A methionine in a loop just beyond a helix is the landmark of this site on PilH, the twitching motility response regulator from Pseudomonadota. It offers a flexible, hydrophobic side chain among largely polar neighbours. The binder is a nanobody, numbered sequentially along its chain rather than by an antibody scheme. All structures and binding effects here are computed and would need checking at the bench.

Target sequence: MSKKILVVDDDPVQQQHISNLLSSVDAELILAANGQQGVTKALEELPDLILMDVVMPEVDGFAACRQITSMAETRNIPVVIVSSKNQEADKVWAQLQGAKAMIAKPFADQELLARVNEFL

Starting nanobody: QVQLVESGGGLVQAGGSLRLSCAASGIILSLFSMAWYRQDPGKQRALVARIMTEDYIYYDDSVKGRFTISRDNAKNTVHLQMNSLKPEDTAVYYCNALDVDTGEEYWGQGTQVTVSS

Structure prediction before any mutation:
């Protein structure tokens, strides 16, 4: 079975864009529409990578990341934050929540693919 | 000092029910992600059910539809209602509290559940 990528994003347009982009990656995509679904599906599916979109005013994306990276079952799954919040303080906050990286929105397609290939 | 004390285990025939309780002290239950784990002899503890700080719930596939986790924040207790029990549900069950802000976990001493054929 190929690798699994969990994509957590509450914007269906962005979800579809990421899904289309990742169609070139040999991985099964699992979709979640909010942080709560993200945590649940991380436990259910044990994906190889999580892309966690933090949309405004979505504070739960960082909280979901912290839960995932704290639980023994999922703490080793790399989480990459995707966020329109791109100041240095936001990158530090993402790291403190256990994220492996942060991708600023808007992102180039190649930037997303490079991060996926780095952590997958 | 954080303490988790499980109760409600015991011997029951297959098809029967048990209700496990976990009394917590030294924490505010609503601020913690709470779970029940099981341990078979010689194996690592395995997650059975989790009720998260926002009351979202995860169940292991083997117990979906049979077990129900709930919390009573006023009484600082977590429960696991175990219905339609099978012999393979036999294990020591542990209450677990996870502080999602720090990553610290707290464990109870466990309660034995034995399901006879």
């Amino acid at each position: 079975m190929s690798k699994k990528i969990l994509v957590v994003d509450d914007d269906p347009v962005q979800q579809q864009h990421i899904s289309n982009l990742l169609s070139s990656v040999d991985a099964e995509l699992i979709l979640a529409a909010n942080g709560q679904q993200g945590v649940t599906k991380a436990l259910e599916e044990l994906p190889d990578l999580i892309l966690m979109d933090v949309v405004m005013p979505e504070v739960d994306g960082f909280a979901a990341c912290r839960q995932i990276t704290s639980m023994a079952e999922t703490r080793n799954i790399p989480v990459v934050i995707v966020s329109s919040k791109n100041q240095e303080a936001d990158k530090v906050w993402a790291q403190l929540q256990g994220a492996k990286a942060m991708i600023a929105k808007p992102f180039a397609d190649q930037e997303l693919l490079a991060r996926v290939n780095e952590f997958l | 000092q954080v303490q988790l004390v499980e109760s409600g285990g015991g011997l029951v025939q297959a098809g029967g029910s048990l209700r496990l309780s976990c009394a917590a002290s030294g924490i505010i239950l609503s601020l913690f992600s709470m779970a029940w784990y099981r341990q078979d002899p010689g194996k690592q503890r395995a997650l059975v059910a989790r009720i998260m700080t926002e009351d979202y719930i995860y169940y292991d596939d083997s117990v979906k539809g049979r077990f129900t986790i709930s919390r009573d924040n006023a009484k600082n207790t977590v429960h696991l209602q175990m219905n339609s029990l099978k012999p393979e549900d036999t294990a020591v069950y542990y209450c677990n509290a996870l502080d999602v802000d720090t990553g610290e976990e707290y464990w109870g001493q466990g309660t034995q559940v034995t399901v006879s054929s």

In the starting model, which serves as the first lead, the target's M71 meets R50 from CDR2 and L98 from CDR3. CDR2 also lays M52, Y56 and Y58 along a target helix, against V39, Q36 and L43 respectively. In the framework, Y37 hydrogen-bonds to target E73, L47 rests on target L43 and E73, and K64 forms a salt bridge with target E44. The backbone of the nanobody's V100 hydrogen-bonds to target R66.

## Mutant 1: L98Y

With L98Y in CDR3, predicted affinity decreases sharply. The leucine lies against the target's S70 and M71, whereas the tyrosine mutant has no reliable bound pose. A long, rigid ring may not fit where a branched aliphatic side chain does.

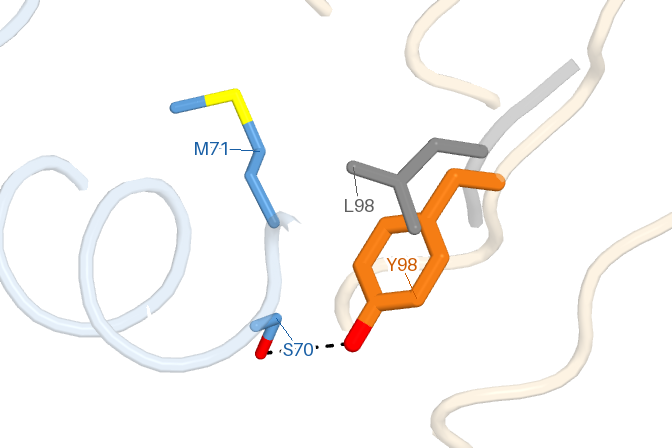
L98Y beside target S70 and M71, with the old side chain in gray, the new one in orange and target residues in blue. Only one of the repeated predictions is pictured each time, with dashes for its possible hydrogen bonds; the text goes by what most predictions agree on, which may be fewer bonds.

## Mutant 2: L98S

L98S ranks far lower than the current lead. Serine is small and polar, and the model cannot place this nanobody with confidence. Excess bulk cannot be the cause here; more likely, serine lacks the hydrophobic surface that leucine presents to target M71.

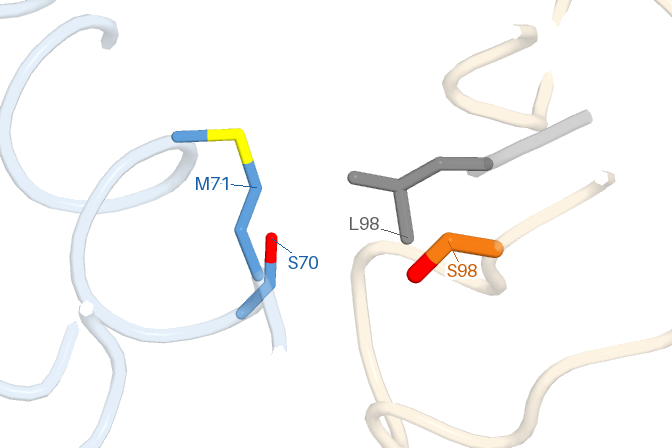
L98S with target S70 and M71.

## Mutant 3: D101S

The CDR3 mutation D101S is predicted to be harmful. The aspartate only grazes target R66, yet with serine the binding mode becomes uncertain. Opposite charges attract without close packing, so lost electrostatic attraction is a plausible cause.

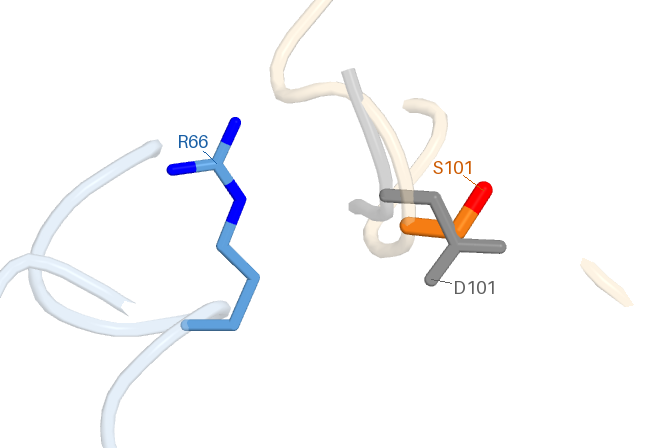
D101S with target R66.

## Mutant 4: L98F

The L98F mutant is predicted to bind much more weakly. Phenylalanine is hydrophobic, but no convincing pose replaces leucine's fit against target S70 and M71. Taken with tyrosine and serine, this suggests that shape matters here as well as hydrophobicity.

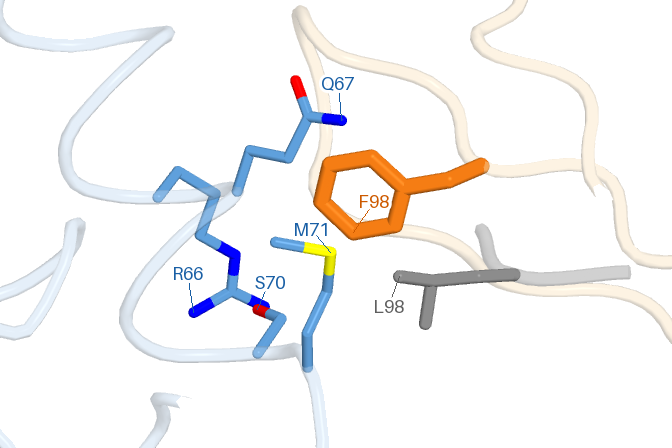
L98F among target R66, Q67, S70 and M71.

## Mutant 5: Y58L

Y58L, in CDR2, comes out far behind in the prediction. The tyrosine rests on target L43, and the leucine mutant cannot be positioned reliably. A broad, flat ring may cover this helix face in a way that a shorter, branched side chain cannot.

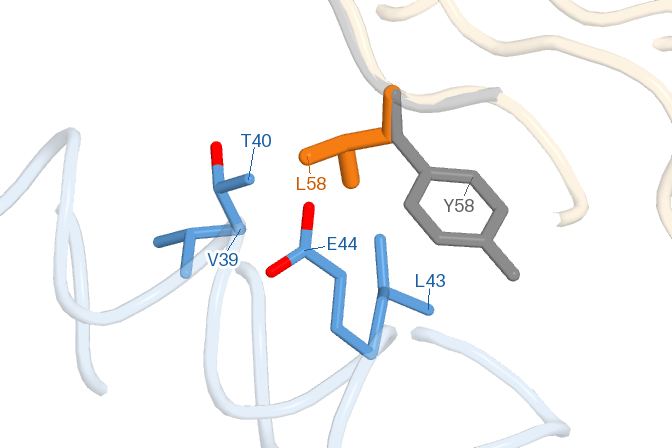
The Y58L mutant laid onto the earlier design's pose, with target V39, T40, L43 and E44.

## Mutant 6: Y56T

Predicted affinity decreases steeply with Y56T, also in CDR2. The tyrosine leans on target Q36, while threonine leaves the pose in doubt. In this background the ring's reach may help seat the loop. The starting design remains the current lead.

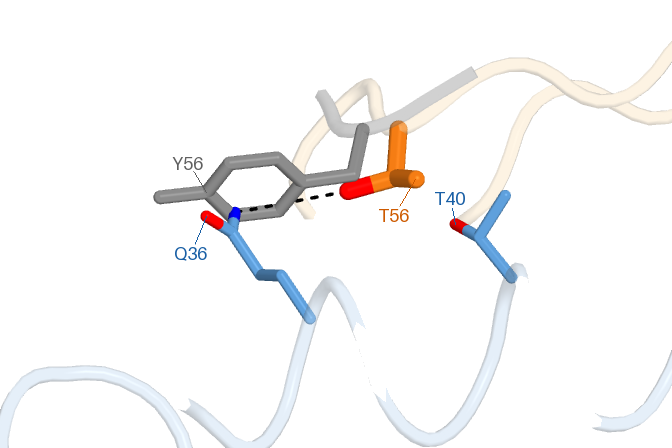
Y56T with target Q36 and T40.

## Mutant 7: I57Y

I57Y, in CDR2, ranks higher and becomes the current lead. The isoleucine only brushes target T40, whereas the tyrosine hydrogen-bonds through its backbone to target Q36. Next door, Y56 gains a hydrogen bond to the backbone of target D60 and packing against target Q67. None of these contacts uses the new ring, so the benefit may come from a repositioned loop.

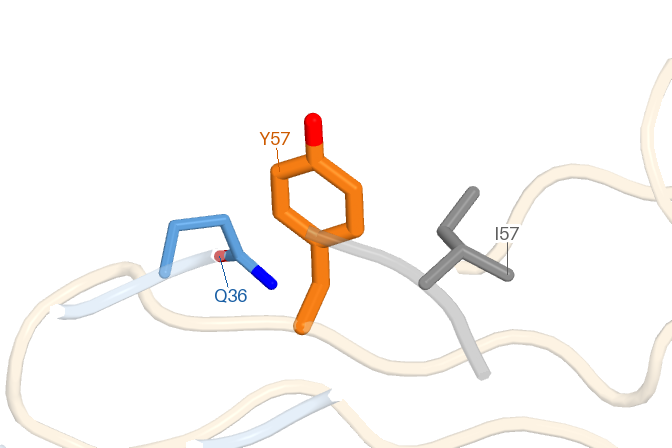
I57Y with target Q36.

## Mutant 8: R50K

R50K, in CDR2, is predicted to be very harmful. The arginine lies against target M71, and the lysine mutant yields no dependable pose. Since the positive charge is retained, the likely loss is arginine's longer reach or its flat guanidinium group, which can pack well against methionine.

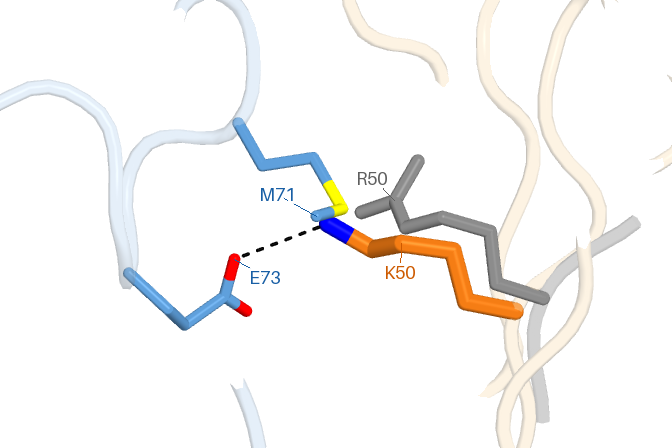
R50K with target M71 and E73.

## Mutant 9: Y56T alongside Y57

Made on the lead carrying Y57, Y56T leaves predicted affinity about the same. Here Y56 touches target G35, Q36, V39, A63, A64 and Q67 and hydrogen-bonds to target D60; threonine keeps only the Q36 contact. The nanobody's L47, M52 and T53 also lose contacts, but E54, Y58 and V100 gain packing on target V59, E44 and R66 respectively, which may compensate. The cost of losing this ring seems to depend on its neighbours. The current lead keeps Y56.

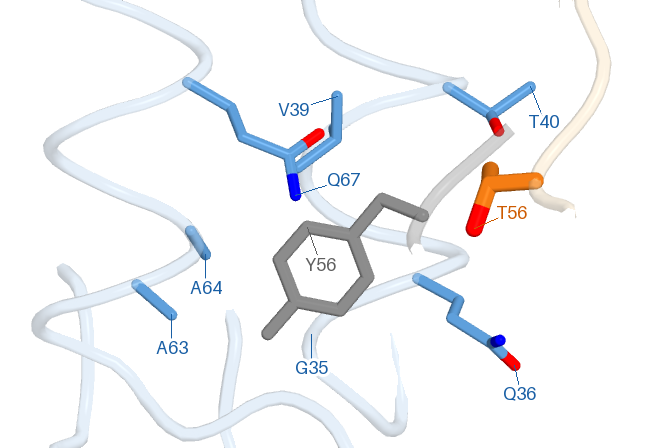
Y56T with target G35, Q36, V39, T40, A63, A64 and Q67.

## Mutant 10: Y57D

Predicted affinity increases greatly with Y57D, making this mutant the current lead. Position 57 gives up its backbone hydrogen bond to target Q36, and the aspartate merely skims target T40. Around it, E54 moves from target A63 to V59, Y56 gains packing on target T40 and a hydrogen bond to target Q67, and M52 and T53 let go of that glutamine.

The aspartate's own contacts do not explain so large a gain. It may favor a different seating of CDR2.

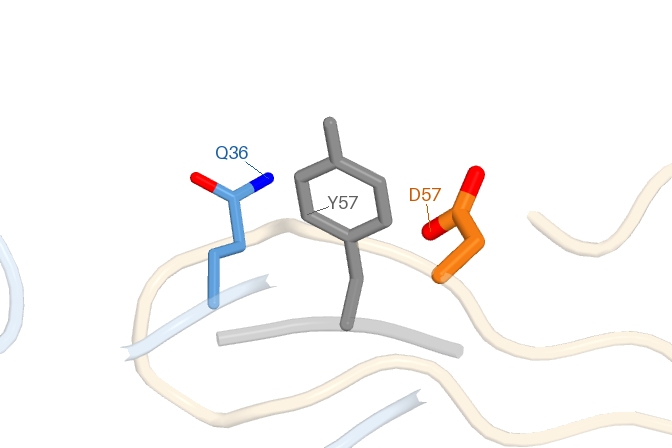
Y57D with target Q36.

## Mutant 11: E54G, Y56T and G103R

Together, E54G and Y56T in CDR2 and G103R in CDR3 rank far lower. Glycine loses the glutamate's contact with target V59 and its hydrogen bond to target Q67. Threonine touches and hydrogen-bonds to target Q36 but gives up the tyrosine's hold on target V39, T40 and Q67. Arginine, replacing a glycine that makes little contact, hydrogen-bonds to target T69 and S70. The CDR2 losses may outweigh that gain, although no single mutation can be blamed.

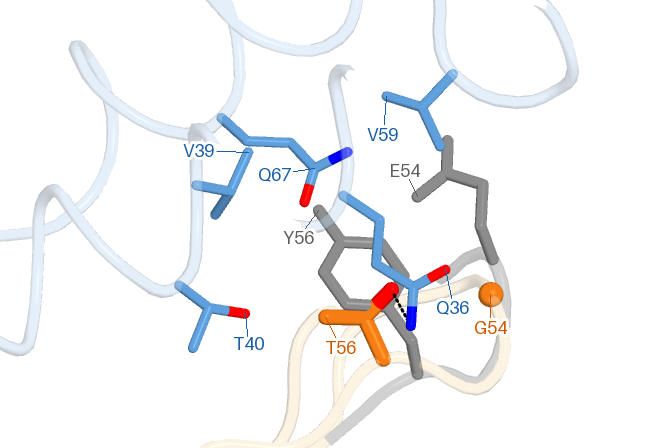
Y56T and E54G with target Q36, V39, T40, V59 and Q67.

## Mutant 12: E105Y

With E105Y in CDR3, the nanobody is predicted to bind far more weakly. The glutamate sits at the fringe of target A72 and R75, and the tyrosine adds a hydrogen bond to the A72 backbone. Losing a negative charge near target R75 might cost more than that bond returns, but the contacts do not settle it.

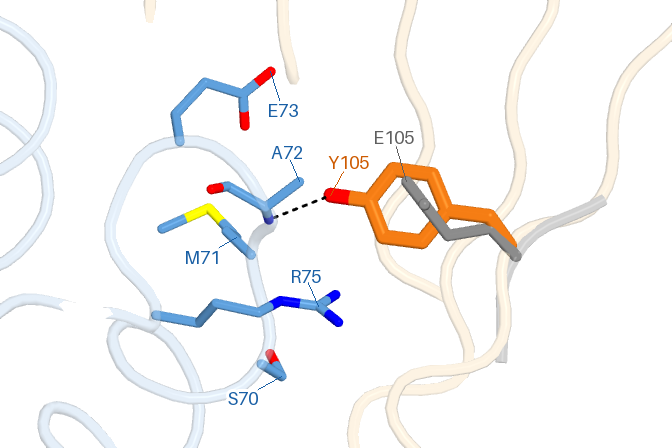
E105Y with target S70, M71, A72, E73 and R75.

## Mutant 13: T53I

T53I, in CDR2, falls far behind the current lead in the prediction. The threonine has no persistent partner on the target, and the isoleucine scarcely reaches target Q36. These contacts leave the drop unexplained.

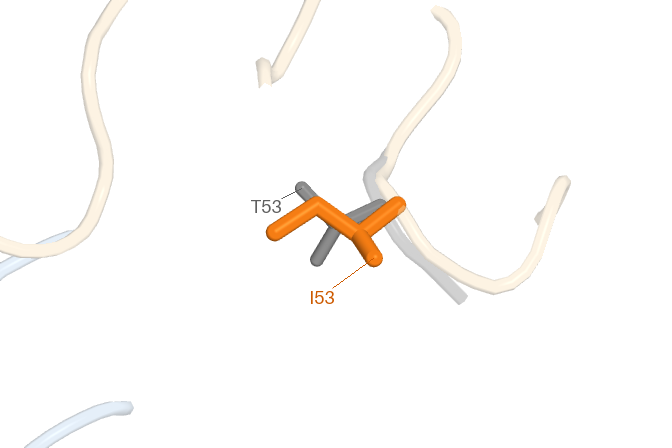
T53I with the old binder laid onto the new pose and no target residue close enough to draw.

## Mutant 14: D57N, Y58K and L98W

Combining D57N and Y58K in CDR2 with L98W in CDR3 decreases predicted affinity sharply. The mutations neutralize the aspartate near target T40, remove the ring lying on target L43 and E44, and put a bulky indole where leucine meets target S70 and M71. No trustworthy pose results. Earlier mutants make positions 58 and 98 the suspects, but their effects cannot be separated here.

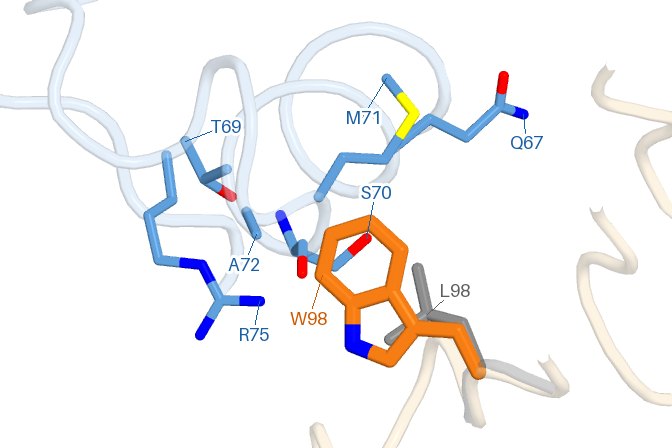
L98W in the mutant laid onto the earlier design's pose, with target Q67, T69, S70, M71, A72 and R75.

## Mutant 15: T53I, G103R and E105Y

The mutant carrying T53I, G103R and E105Y is predicted to bind more tightly, and all three mutations pass into the current lead. Where glycine only grazes target S70 and R75, R103 lies against S70 and hydrogen-bonds to both the backbone and side chain of target T69. Y105 again bonds to the backbone of target A72, while I53 just brushes target Q67. Elsewhere, M52 and V100 gain packing on target Q67 and S70 respectively, and Y56 loses its hydrogen bond to Q67.

T53I and E105Y each rank far lower alone, so their effects may depend on context. Arginine could be securing CDR3 at the end of the target helix, though this mutant cannot apportion the credit.

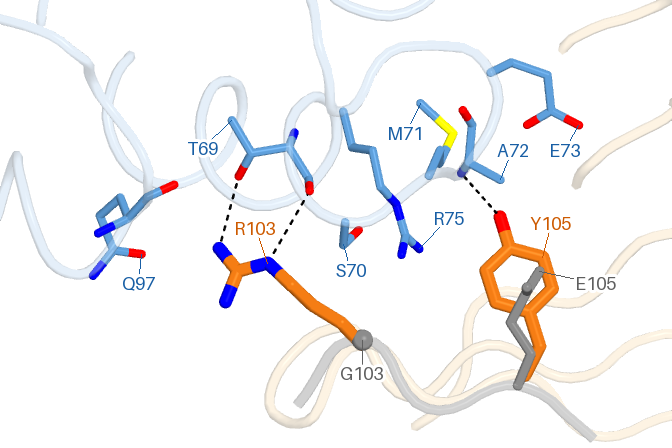
G103R and E105Y with target T69, S70, M71, A72, E73, R75 and Q97.

## Mutant 16: R103G

The reversion R103G ranks lower, so the arginine stays. Glycine makes a backbone hydrogen bond to target R75 but forfeits the contacts with target T69 and S70. Although Y105 gains packing on target A72, the nanobody's L47, M52 and V100 all lose some. This comparison isolates R103 as helpful in this background, probably because its long side chain carries hydrogen-bond donors to the helix end.

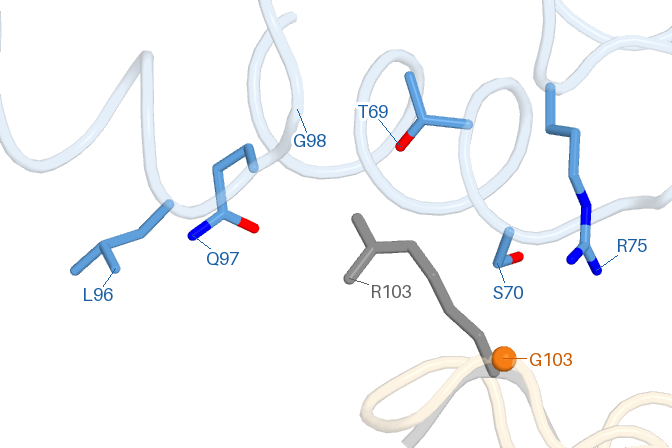
R103G with target T69, S70, R75, L96, Q97 and G98.

## Mutant 17: E54F

E54F, in CDR2, comes out behind in the prediction and is not kept. Phenylalanine retains the glutamate's contact with target V59 and adds target V39 and Q67, while I53 engages target R66 and Q67. However, Y56 comes off target V39 and T40, and Y58 off target E44. The new ring may compete with Y56 for the same patch, displacing more useful packing.

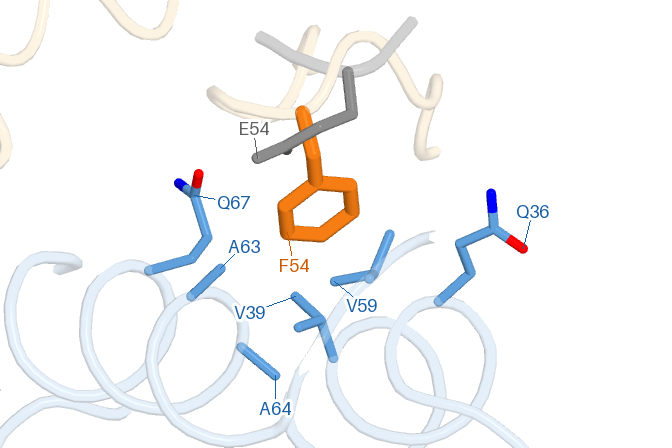
E54F with target Q36, V39, V59, A63, A64 and Q67.

## What PilH asks of a binder

The best design overall is mutant 15, which carries T53I, I57D, G103R and E105Y relative to the start. It ranks far higher than the starting nanobody, and its interface is modelled with confidence.

Final nanobody: QVQLVESGGGLVQAGGSLRLSCAASGIILSLFSMAWYRQDPGKQRALVARIMIEDYDYYDDSVKGRFTISRDNAKNTVHLQMNSLKPEDTAVYYCNALDVDTREYYWGQGTQVTVSS

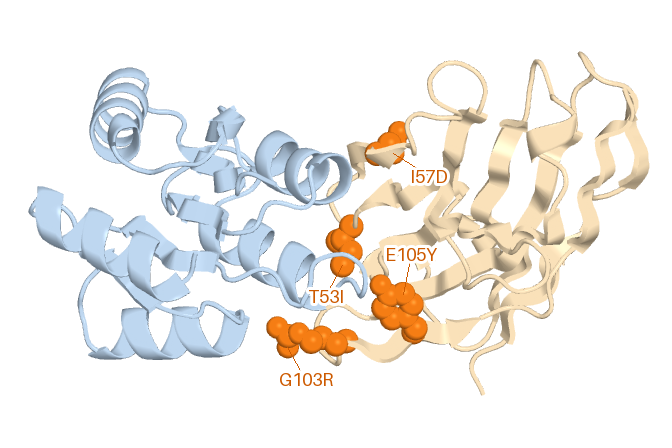
The whole final complex, with the target in pale blue, the binder in pale orange and side chains that differ from the start as orange spheres.

The predictions favor a binder that meets target M71 with arginine at 50 and leucine at 98, and covers target L43 with tyrosine at 58. Framework residues Y37, L47 and K64 engage target E73, L43 and E44 in both the starting and final models, although no mutant tests them.

Around that core, they favor aspartate at 57 despite its scant contact, glutamate at 54 beside target V59, and aspartate at 101, which ends up in a salt bridge with target R66. Tyrosine is the safer choice at 56, where threonine is tolerated only alongside Y57. Arginine at 103 supplies hydrogen bonds to target T69, and I53 and Y105 are supported only as a set with it.

The predictions argue against aromatic rings or serine at 98, lysine at 50, leucine at 58 and phenylalanine at 54. They also discourage judging a mutation by the contacts it adds, since on this surface a new hydrogen bond or a larger ring can accompany weaker predicted binding.